How do you get a protein to hold on to a surface covered in carboxylates? Glutamate and aspartate are very comfortable in water, and a binder that buries them has to replace the hydration it takes away. That is the problem posed by our target, a peptidase from Halopseudomonas xinjiangensis, or possibly one domain of it. Its strands display rows of acids, interrupted by a few aliphatic and basic side chains.

Here is the target sequence: MRCALLGALFCWPAFTYAGRDIGQDEALRLVEQGTIESLNVLIADALERFPGRFLQAELELDDGRYIYEIEIVTQERRVMELEYDAATRELLDVDEDD

And here is the antibody Fv we start from: VH: QVQLVQSGAEVKKPGASVKVSCKASGYDFTEGRTNWVRQAPGQGLEWIGWIRSEVQLTKYNEKFKGRVTMTRDTSISTAYMELSRLRSDDTAVYYCATSGIKFGGLINYWGQGTLVTVSS VL: DIQMTQSPSSLSASVGDRVTITCKASQNIRGKVAWFQQKPGKAPKALIYSIPESLSGVPSRFSGSGSGTDFTLTISSLQPEDFATYYCQQAKRHKPTFGQGTKLEIK

Predicted structure:
């Protein structure tokens, strides 16, 4: 069953992170409005930089900035997390797993 | 409710191995990472490594590399940590802990801990 | 690796006091910090995963502040049950790192 099932919703309250996680429907509206780039654009950039396979992504609002957090597994079997400014496509950070 | 339930306390001799289990419930075990963190008596928290359940990828603290193996069984939502060639300074409480309902290393749930005592 | 330097290592305070515990990250982590409370014989318990707010079910006297590299946990009016050791954790990286801990004694 899903984390949202019961009162300890908890899966930990994403609600109390430093930023706010953006749901899929809101993310789509932001793309349609031109506020942020499509996620697929940033996944393609991430995989060009580090060839491998896309695992998952999240969209956050953090201090007024929309951030895509993109997780990939590389051909060298490393898990990488890339952070992009979702509006400008700027790569802000890379968390390398080795 | 999210819950991590660990196997019971262990007493080992130097040179032996220990394998601690961590059964997860109340969340999608295939998302995120299961971390292992230990705490020696009177000391702070020391990260050992993590395993990502979906793809069974691991990252180990260099201090433990070569002696630690992390595995998981997604069919029973259970993570395992095996530490080999035990020494007396490996005596500690070993915790499993989740990170990764979201990206990054944010730890949000901890198991109850497993005391591993290594003595002659 | 991102180092987290926590201070003080211990402190004593009276019920009703306002106490602060600080953590400094070795590089900018934006706001990706967590604070934990640990009582003897127990696993750590999360208090705050973002600033300034605490988690549901955590008393409102606990608050976090800071950004970039300097972070503070504040207990606005210390209660007897707040005797514990407190840890910070950076959550910017997949590899978590912890502060050394602050043991809080109640007088």

Every structure and every effect on binding that I describe is a computed prediction, with no measurement behind it. Numbering runs sequentially along each chain, without an antibody scheme. Binder residues carry the label VH or VL, and unlabelled residues belong to the target.

At the outset, VL R30, VL K32, VL K92 and VL R93 face the acids E60, D62, E69, E83 and D93. VH R33 and VH R52 pair with E71, while VH W50 and VH L57 cover V79. Each step is compared with the parent sequence, meaning the best design so far.

We begin in CDR-H3 with VH L106F, which leaves predicted affinity about the same. The leucine rests against Y17, whereas the phenylalanine only brushes W12. The binder repositions, and VH L57 loses touch with V79. The larger ring finds no snug site, and we keep the parent.

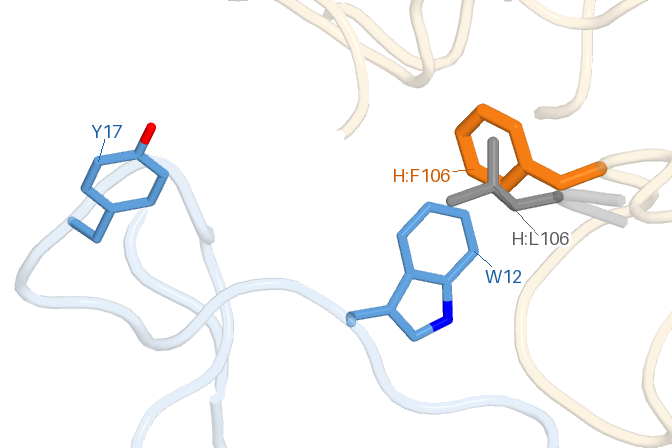
VH L106F near target W12 and Y17, with the old side chain in gray, the new one in orange and target residues in blue. Each close-up shows one of several predicted models, with close polar atoms joined by dashes; the text follows the consensus of the predictions, so the two can differ.

Next, VH I101T+VL R30K is predicted to be harmless, though no improvement. Isoleucine at VH 101 only grazes E58, and threonine is similarly peripheral, near Q56 and E58. In CDR-L1, lysine preserves the arginine's salt bridges to D62 and E83, suggesting that either cation can serve there. The parent stands.

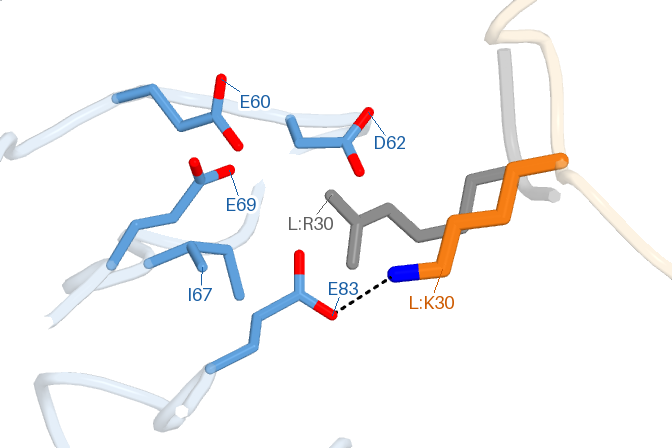
VL R30K with target E60, D62, I67, E69 and E83.

With VH L57V, in CDR-H2, the design is expected to be a stronger binder. Leucine spans V73, R77 and V79; the shorter valine keeps R77 and V79. As the binder resettles, VH V55 takes over V73 and VH R52 comes against V79. My inference is that a compact hydrophobic side chain lets the whole loop sit better on this nonpolar patch. This becomes the parent sequence.

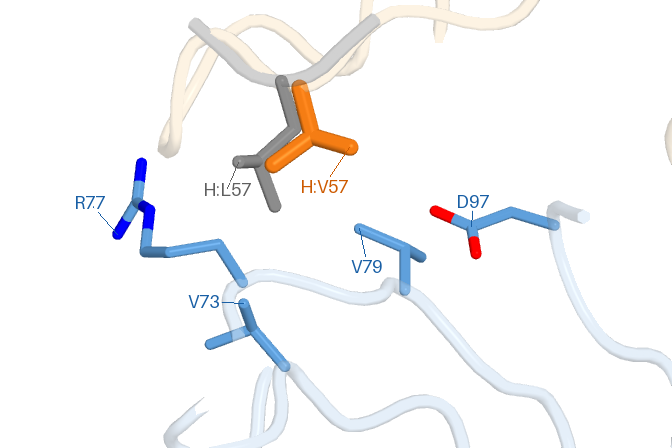
VH L57V with target V73, R77, V79 and D97.

VH G104V+VL R93K ranks level with that new parent. Lysine in CDR-L3 does what arginine did, pairing with D93 and leaning on D95. In CDR-H3, the glycine's backbone hydrogen bond to E58 disappears, and valine makes only glancing contact with E58 and E69. Meanwhile VH F103 reaches E69 and I70, and VH R33 pairs with E81. Gains and losses may cancel, and neither mutation is kept.

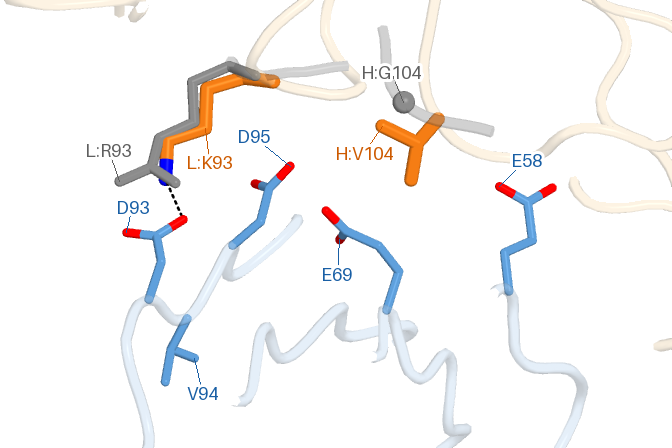
VL R93K+VH G104V with target E58, E69, D93, V94 and D95.

Predicted affinity falls with VL R30Y+VL Y49F. In the parent, the arginine lies along D62 and I67 and forms salt bridges with D62, E69 and E83, while the framework tyrosine sits against F15 and Y17. Neither replacement holds a lasting contact. Removing a cation from an acid cluster is a plausible cost, but we cannot separate it from the loss at VL 49.

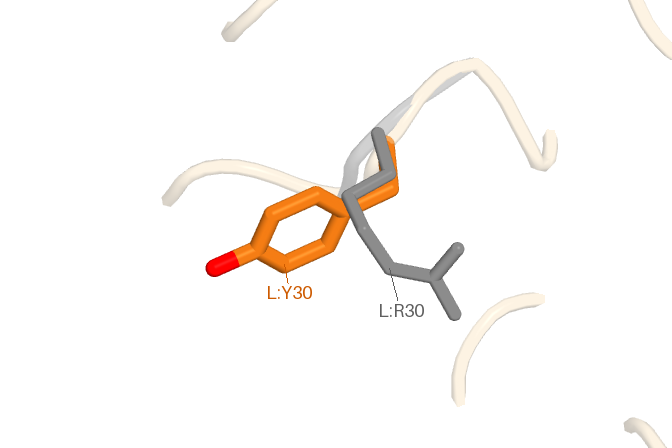
VL R30Y, with the old binder laid onto the new pose and no target residue near enough to draw.

Now take VL H94K, in CDR-L3, for which the ranking hardly moves. Histidine touches E81 and hydrogen bonds to it; lysine makes that a salt bridge, and the backbone bond to D95 survives. An ion pair need not beat a hydrogen bond, since charges are expensive to desolvate. We stay with the parent.

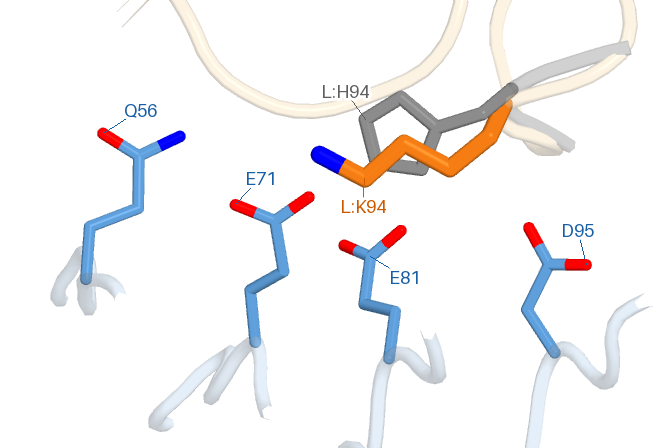
VL H94K with target Q56, E71, E81 and D95, the old binder laid onto the new pose.

VL K32Y+VL H94L is expected to bind much as the parent does, and is set aside. The lysine's salt bridges to E60, E69 and E83 give way to tyrosine hydrogen bonds with E60 and E69. Leucine cannot hydrogen bond to the E81 carboxylate, but lies against E81 and D95 and retains the backbone bond. VL R30 loses its pairing with E69, while VH K102 gains one with E58 and VH F103 makes new contacts, which may compensate.

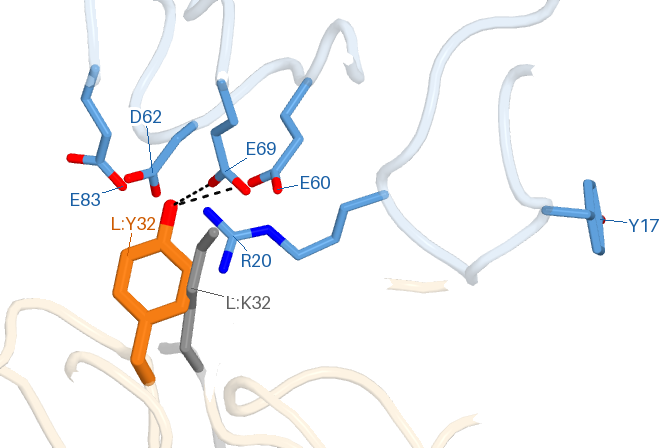
VL K32Y with target Y17, R20, E60, D62, E69 and E83.

Back in CDR-H2, VH V57N is predicted to be very harmful. Valine covers R77 and V79; asparagine keeps V79, leaves R77 and hydrogen bonds to D97. VH R52 comes off V79, and VH V55 loses its backbone bond to R77. Notice that new salt bridges appear, from VH R33 to E81 and from VH R52 to E81 and D97, without rescuing the design. A polar amide probably seats this loop less well than either leucine or valine.

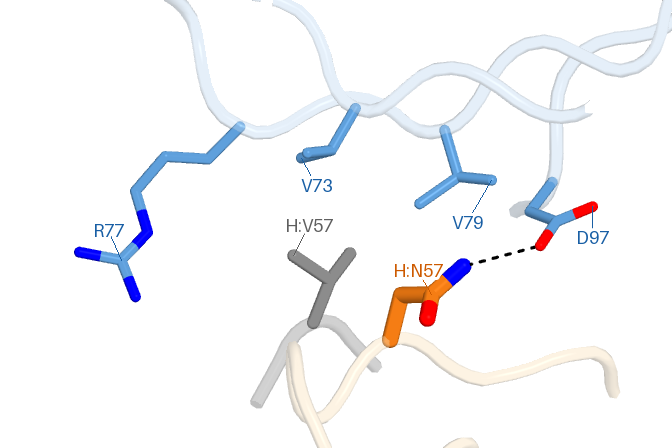
VH V57N with target V73, R77, V79 and D97.

Nearby, VH V55E makes no real difference to predicted affinity. Glutamate gives up the valine's contact with V73, maintains the backbone bond to R77 and pairs with R53. But VH E54 loses its own salt bridge to R53, so one acid has essentially replaced another. The valine stays.

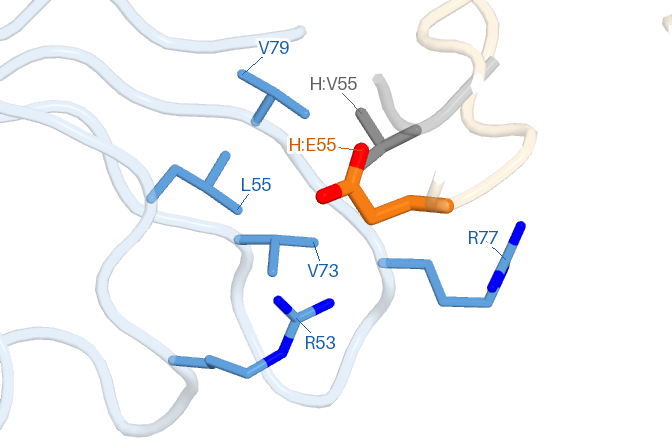
VH V55E with target R53, L55, V73, R77 and V79.

At the same position, VH V55L ranks lower than the parent. The backbone bond to R77 remains, but V73 is lost with no new partner in exchange. VH R52 also leaves V79, VH V57 leaves R77, and VL R30 lies less closely against D62. Hydrophobicity alone is evidently not enough, and leucine's shape may unsettle the loop.

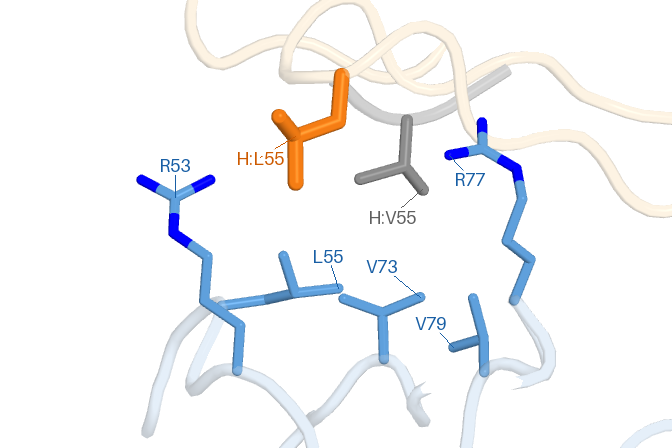
VH V55L with target R53, L55, V73, R77 and V79.

For VH V55Y+VL H94N, the prediction is neither a gain nor a loss. Tyrosine retains V73 and the backbone bond to R77, and extends over R53 and L55, so bulk can be accommodated here. Asparagine reproduces the histidine's contacts with E81 and D95. VH R52, VH E54 and VH V57 each lose a contact, while VH R33 and VH F103 gain some. The parent is unchanged.

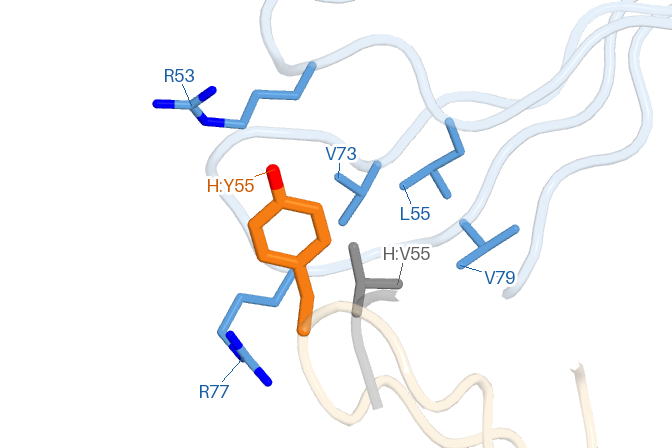
VH V55Y with target R53, L55, V73, R77 and V79.

Turning to CDR-H3, predicted affinity rises with VH F103L. The phenylalanine only skims Y17, D21 and E58. Leucine settles against Q56, A57, E58, E69 and E71, and its backbone hydrogen bonds to E58. Its neighbours engage too: VH I101 and VH G104 make backbone bonds to Q56 and E81, and VH K102 pairs with E58. Why leucine among acids? Glutamates have methylene groups beneath their charges, and a flexible aliphatic side chain probably fits among these better than a rigid ring. We carry this mutation forward alongside VH L57V.

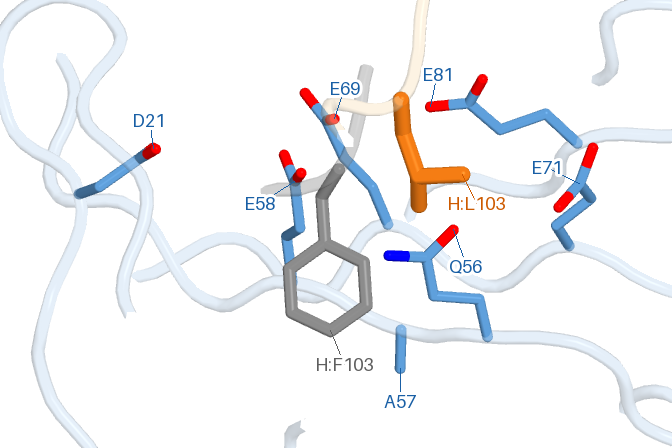
VH F103L with target D21, Q56, A57, E58, E69, E71 and E81.

On this parent, VH V55Q is expected to be a much weaker binder. Glutamine loses both V73 and the backbone bond to R77, and merely grazes R53 and L55. VH V57 comes off V79, VH R52 sits less closely on E71, and VH I101 loses its bond to Q56. Polarity alone cannot be the reason, since glutamate was tolerated on the earlier parent. The tolerated variants seem to keep the backbone bond and also give the side chain a partner; glutamine does neither.

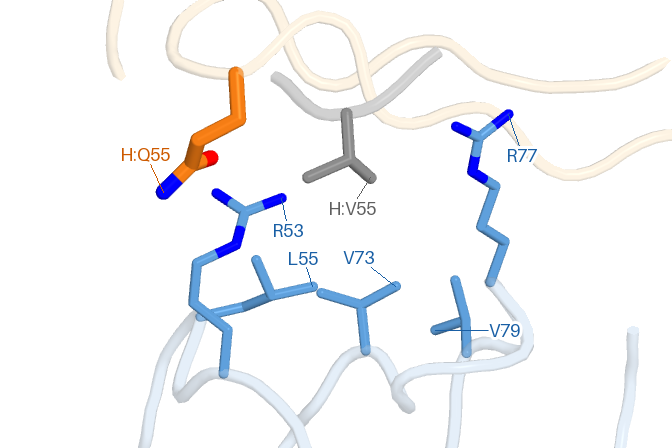
VH V55Q with target R53, L55, V73, R77 and V79.

VH R52Y, also in CDR-H2, is predicted to be harmful. Arginine lies across E71 and V79 and forms a salt bridge with E71. Tyrosine touches both, adds L55, and hydrogen bonds to Q56 and E71, but carries no charge. VH V55 also loses V73, and VH I101 its bond to Q56. The ring may be competing with that backbone for Q56 while leaving E71 less well compensated, so the arginine stays.

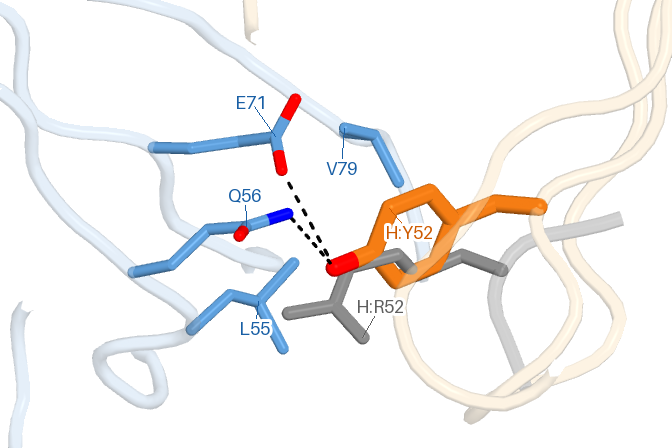
VH R52Y with target L55, Q56, E71 and V79.

VH E31G+VH G104A ranks alongside the parent and is not adopted. The CDR-H1 glutamate touches M1 and pairs with R2, whereas glycine just approaches Q56. Alanine forfeits the backbone bond from VH 104 to E81 and only brushes E58, and VL R30 lets go of I67 and E69. The contacts do not explain why these losses cost so little.

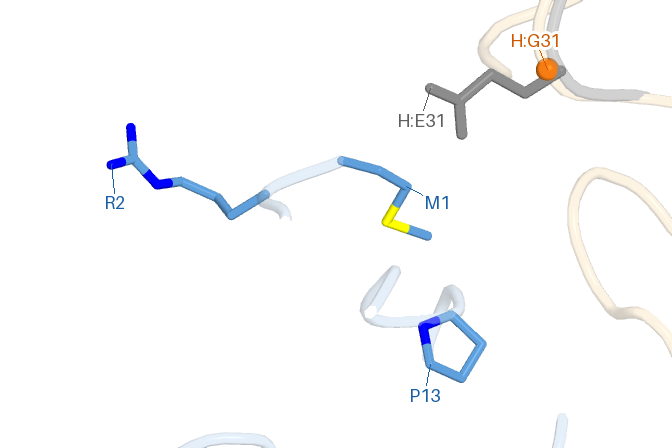
VH E31G with target M1, R2 and P13.

VH I101L leaves predicted affinity essentially where it is. Isoleucine rests on P13 and T16 and bonds to Q56 through its backbone; leucine has only slight contact with Q56 and E58. Those interactions appear dispensable in this setting, and the parent stands.

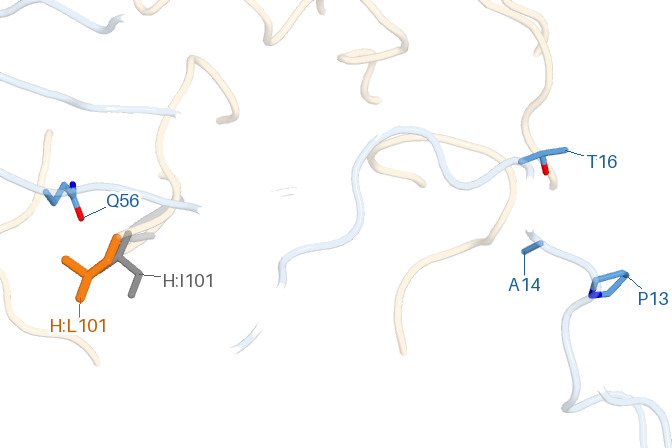
VH I101L with target P13, A14, T16 and Q56.

The combination VH I101L+VL H94K ranks higher and becomes the parent sequence. Leucine exchanges P13, T16 and Q56 for C11. Lysine replaces the histidine's hydrogen bond to E81 with salt bridges to D95 and D97 and hydrogen bonds to the backbone of V79 and D95. It lies along V79, E81 and D95, keeping its own backbone bond to D95. VH R33 switches from E71 to E81, and VL L55 meets F15. Each mutation was neutral alone, though the lysine was tested before VH F103L. Its richer network is an appealing explanation, but the gain may need both mutations, or the remodelled CDR-H3.

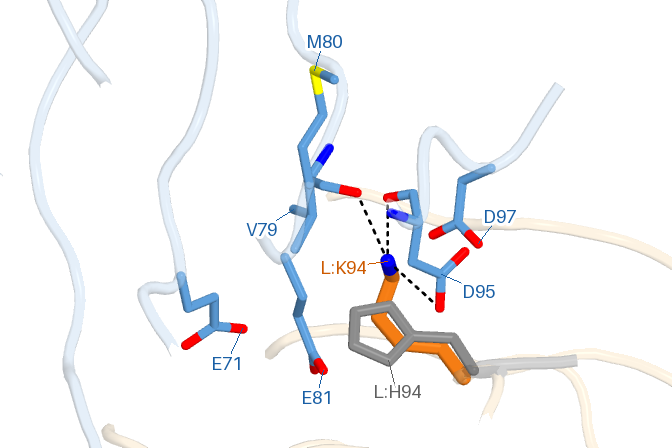
VL H94K with target E71, V79, M80, E81, D95 and D97.

That makes VH L57V+VH I101L+VH F103L+VL H94K the best design overall. It ranks far above the starting antibody, and its modelled interface is a confident one.

Here is its sequence: VH: QVQLVQSGAEVKKPGASVKVSCKASGYDFTEGRTNWVRQAPGQGLEWIGWIRSEVQVTKYNEKFKGRVTMTRDTSISTAYMELSRLRSDDTAVYYCATSGLKLGGLINYWGQGTLVTVSS VL: DIQMTQSPSSLSASVGDRVTITCKASQNIRGKVAWFQQKPGKAPKALIYSIPESLSGVPSRFSGSGSGTDFTLTISSLQPEDFATYYCQQAKRKKPTFGQGTKLEIK

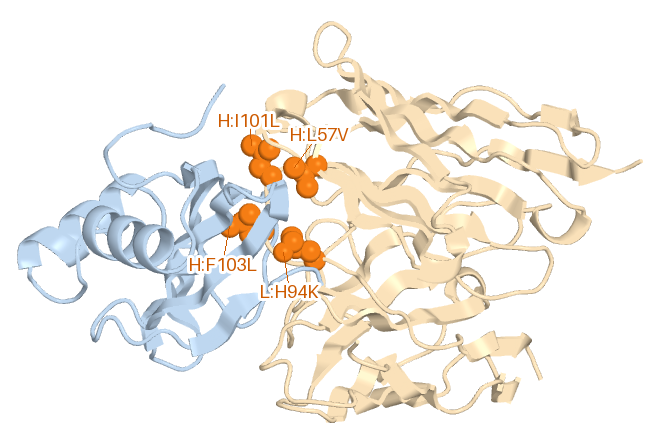
The whole final complex, with the target in pale blue, the binder in pale orange and side chains that differ from the start as orange spheres.

So what does this target want? The predictions favor cations facing its acids: arginine at VH 52 for E71, arginine or lysine at VL 30 for the cluster around D62 and E83, and either at VL 93 for D93. VH R33, VH K102, VL K32 and VL K92 complete that charged surface. VL 94 accepts several side chains, with lysine favored in the company of leucines at VH 101 and VH 103.

Between the charges, the predictions favor well-fitted aliphatic groups: valine at VH 57 over R77 and V79, valine at VH 55 with its backbone bonded to R77, and leucine at VH 103 among the glutamates. They argue against asparagine at VH 57, leucine or glutamine at VH 55, tyrosine at VH 52, and giving up VL R30 and VL Y49 together. Even on so acidic a surface, extra salt bridges are not expected to make up for a poorly seated loop.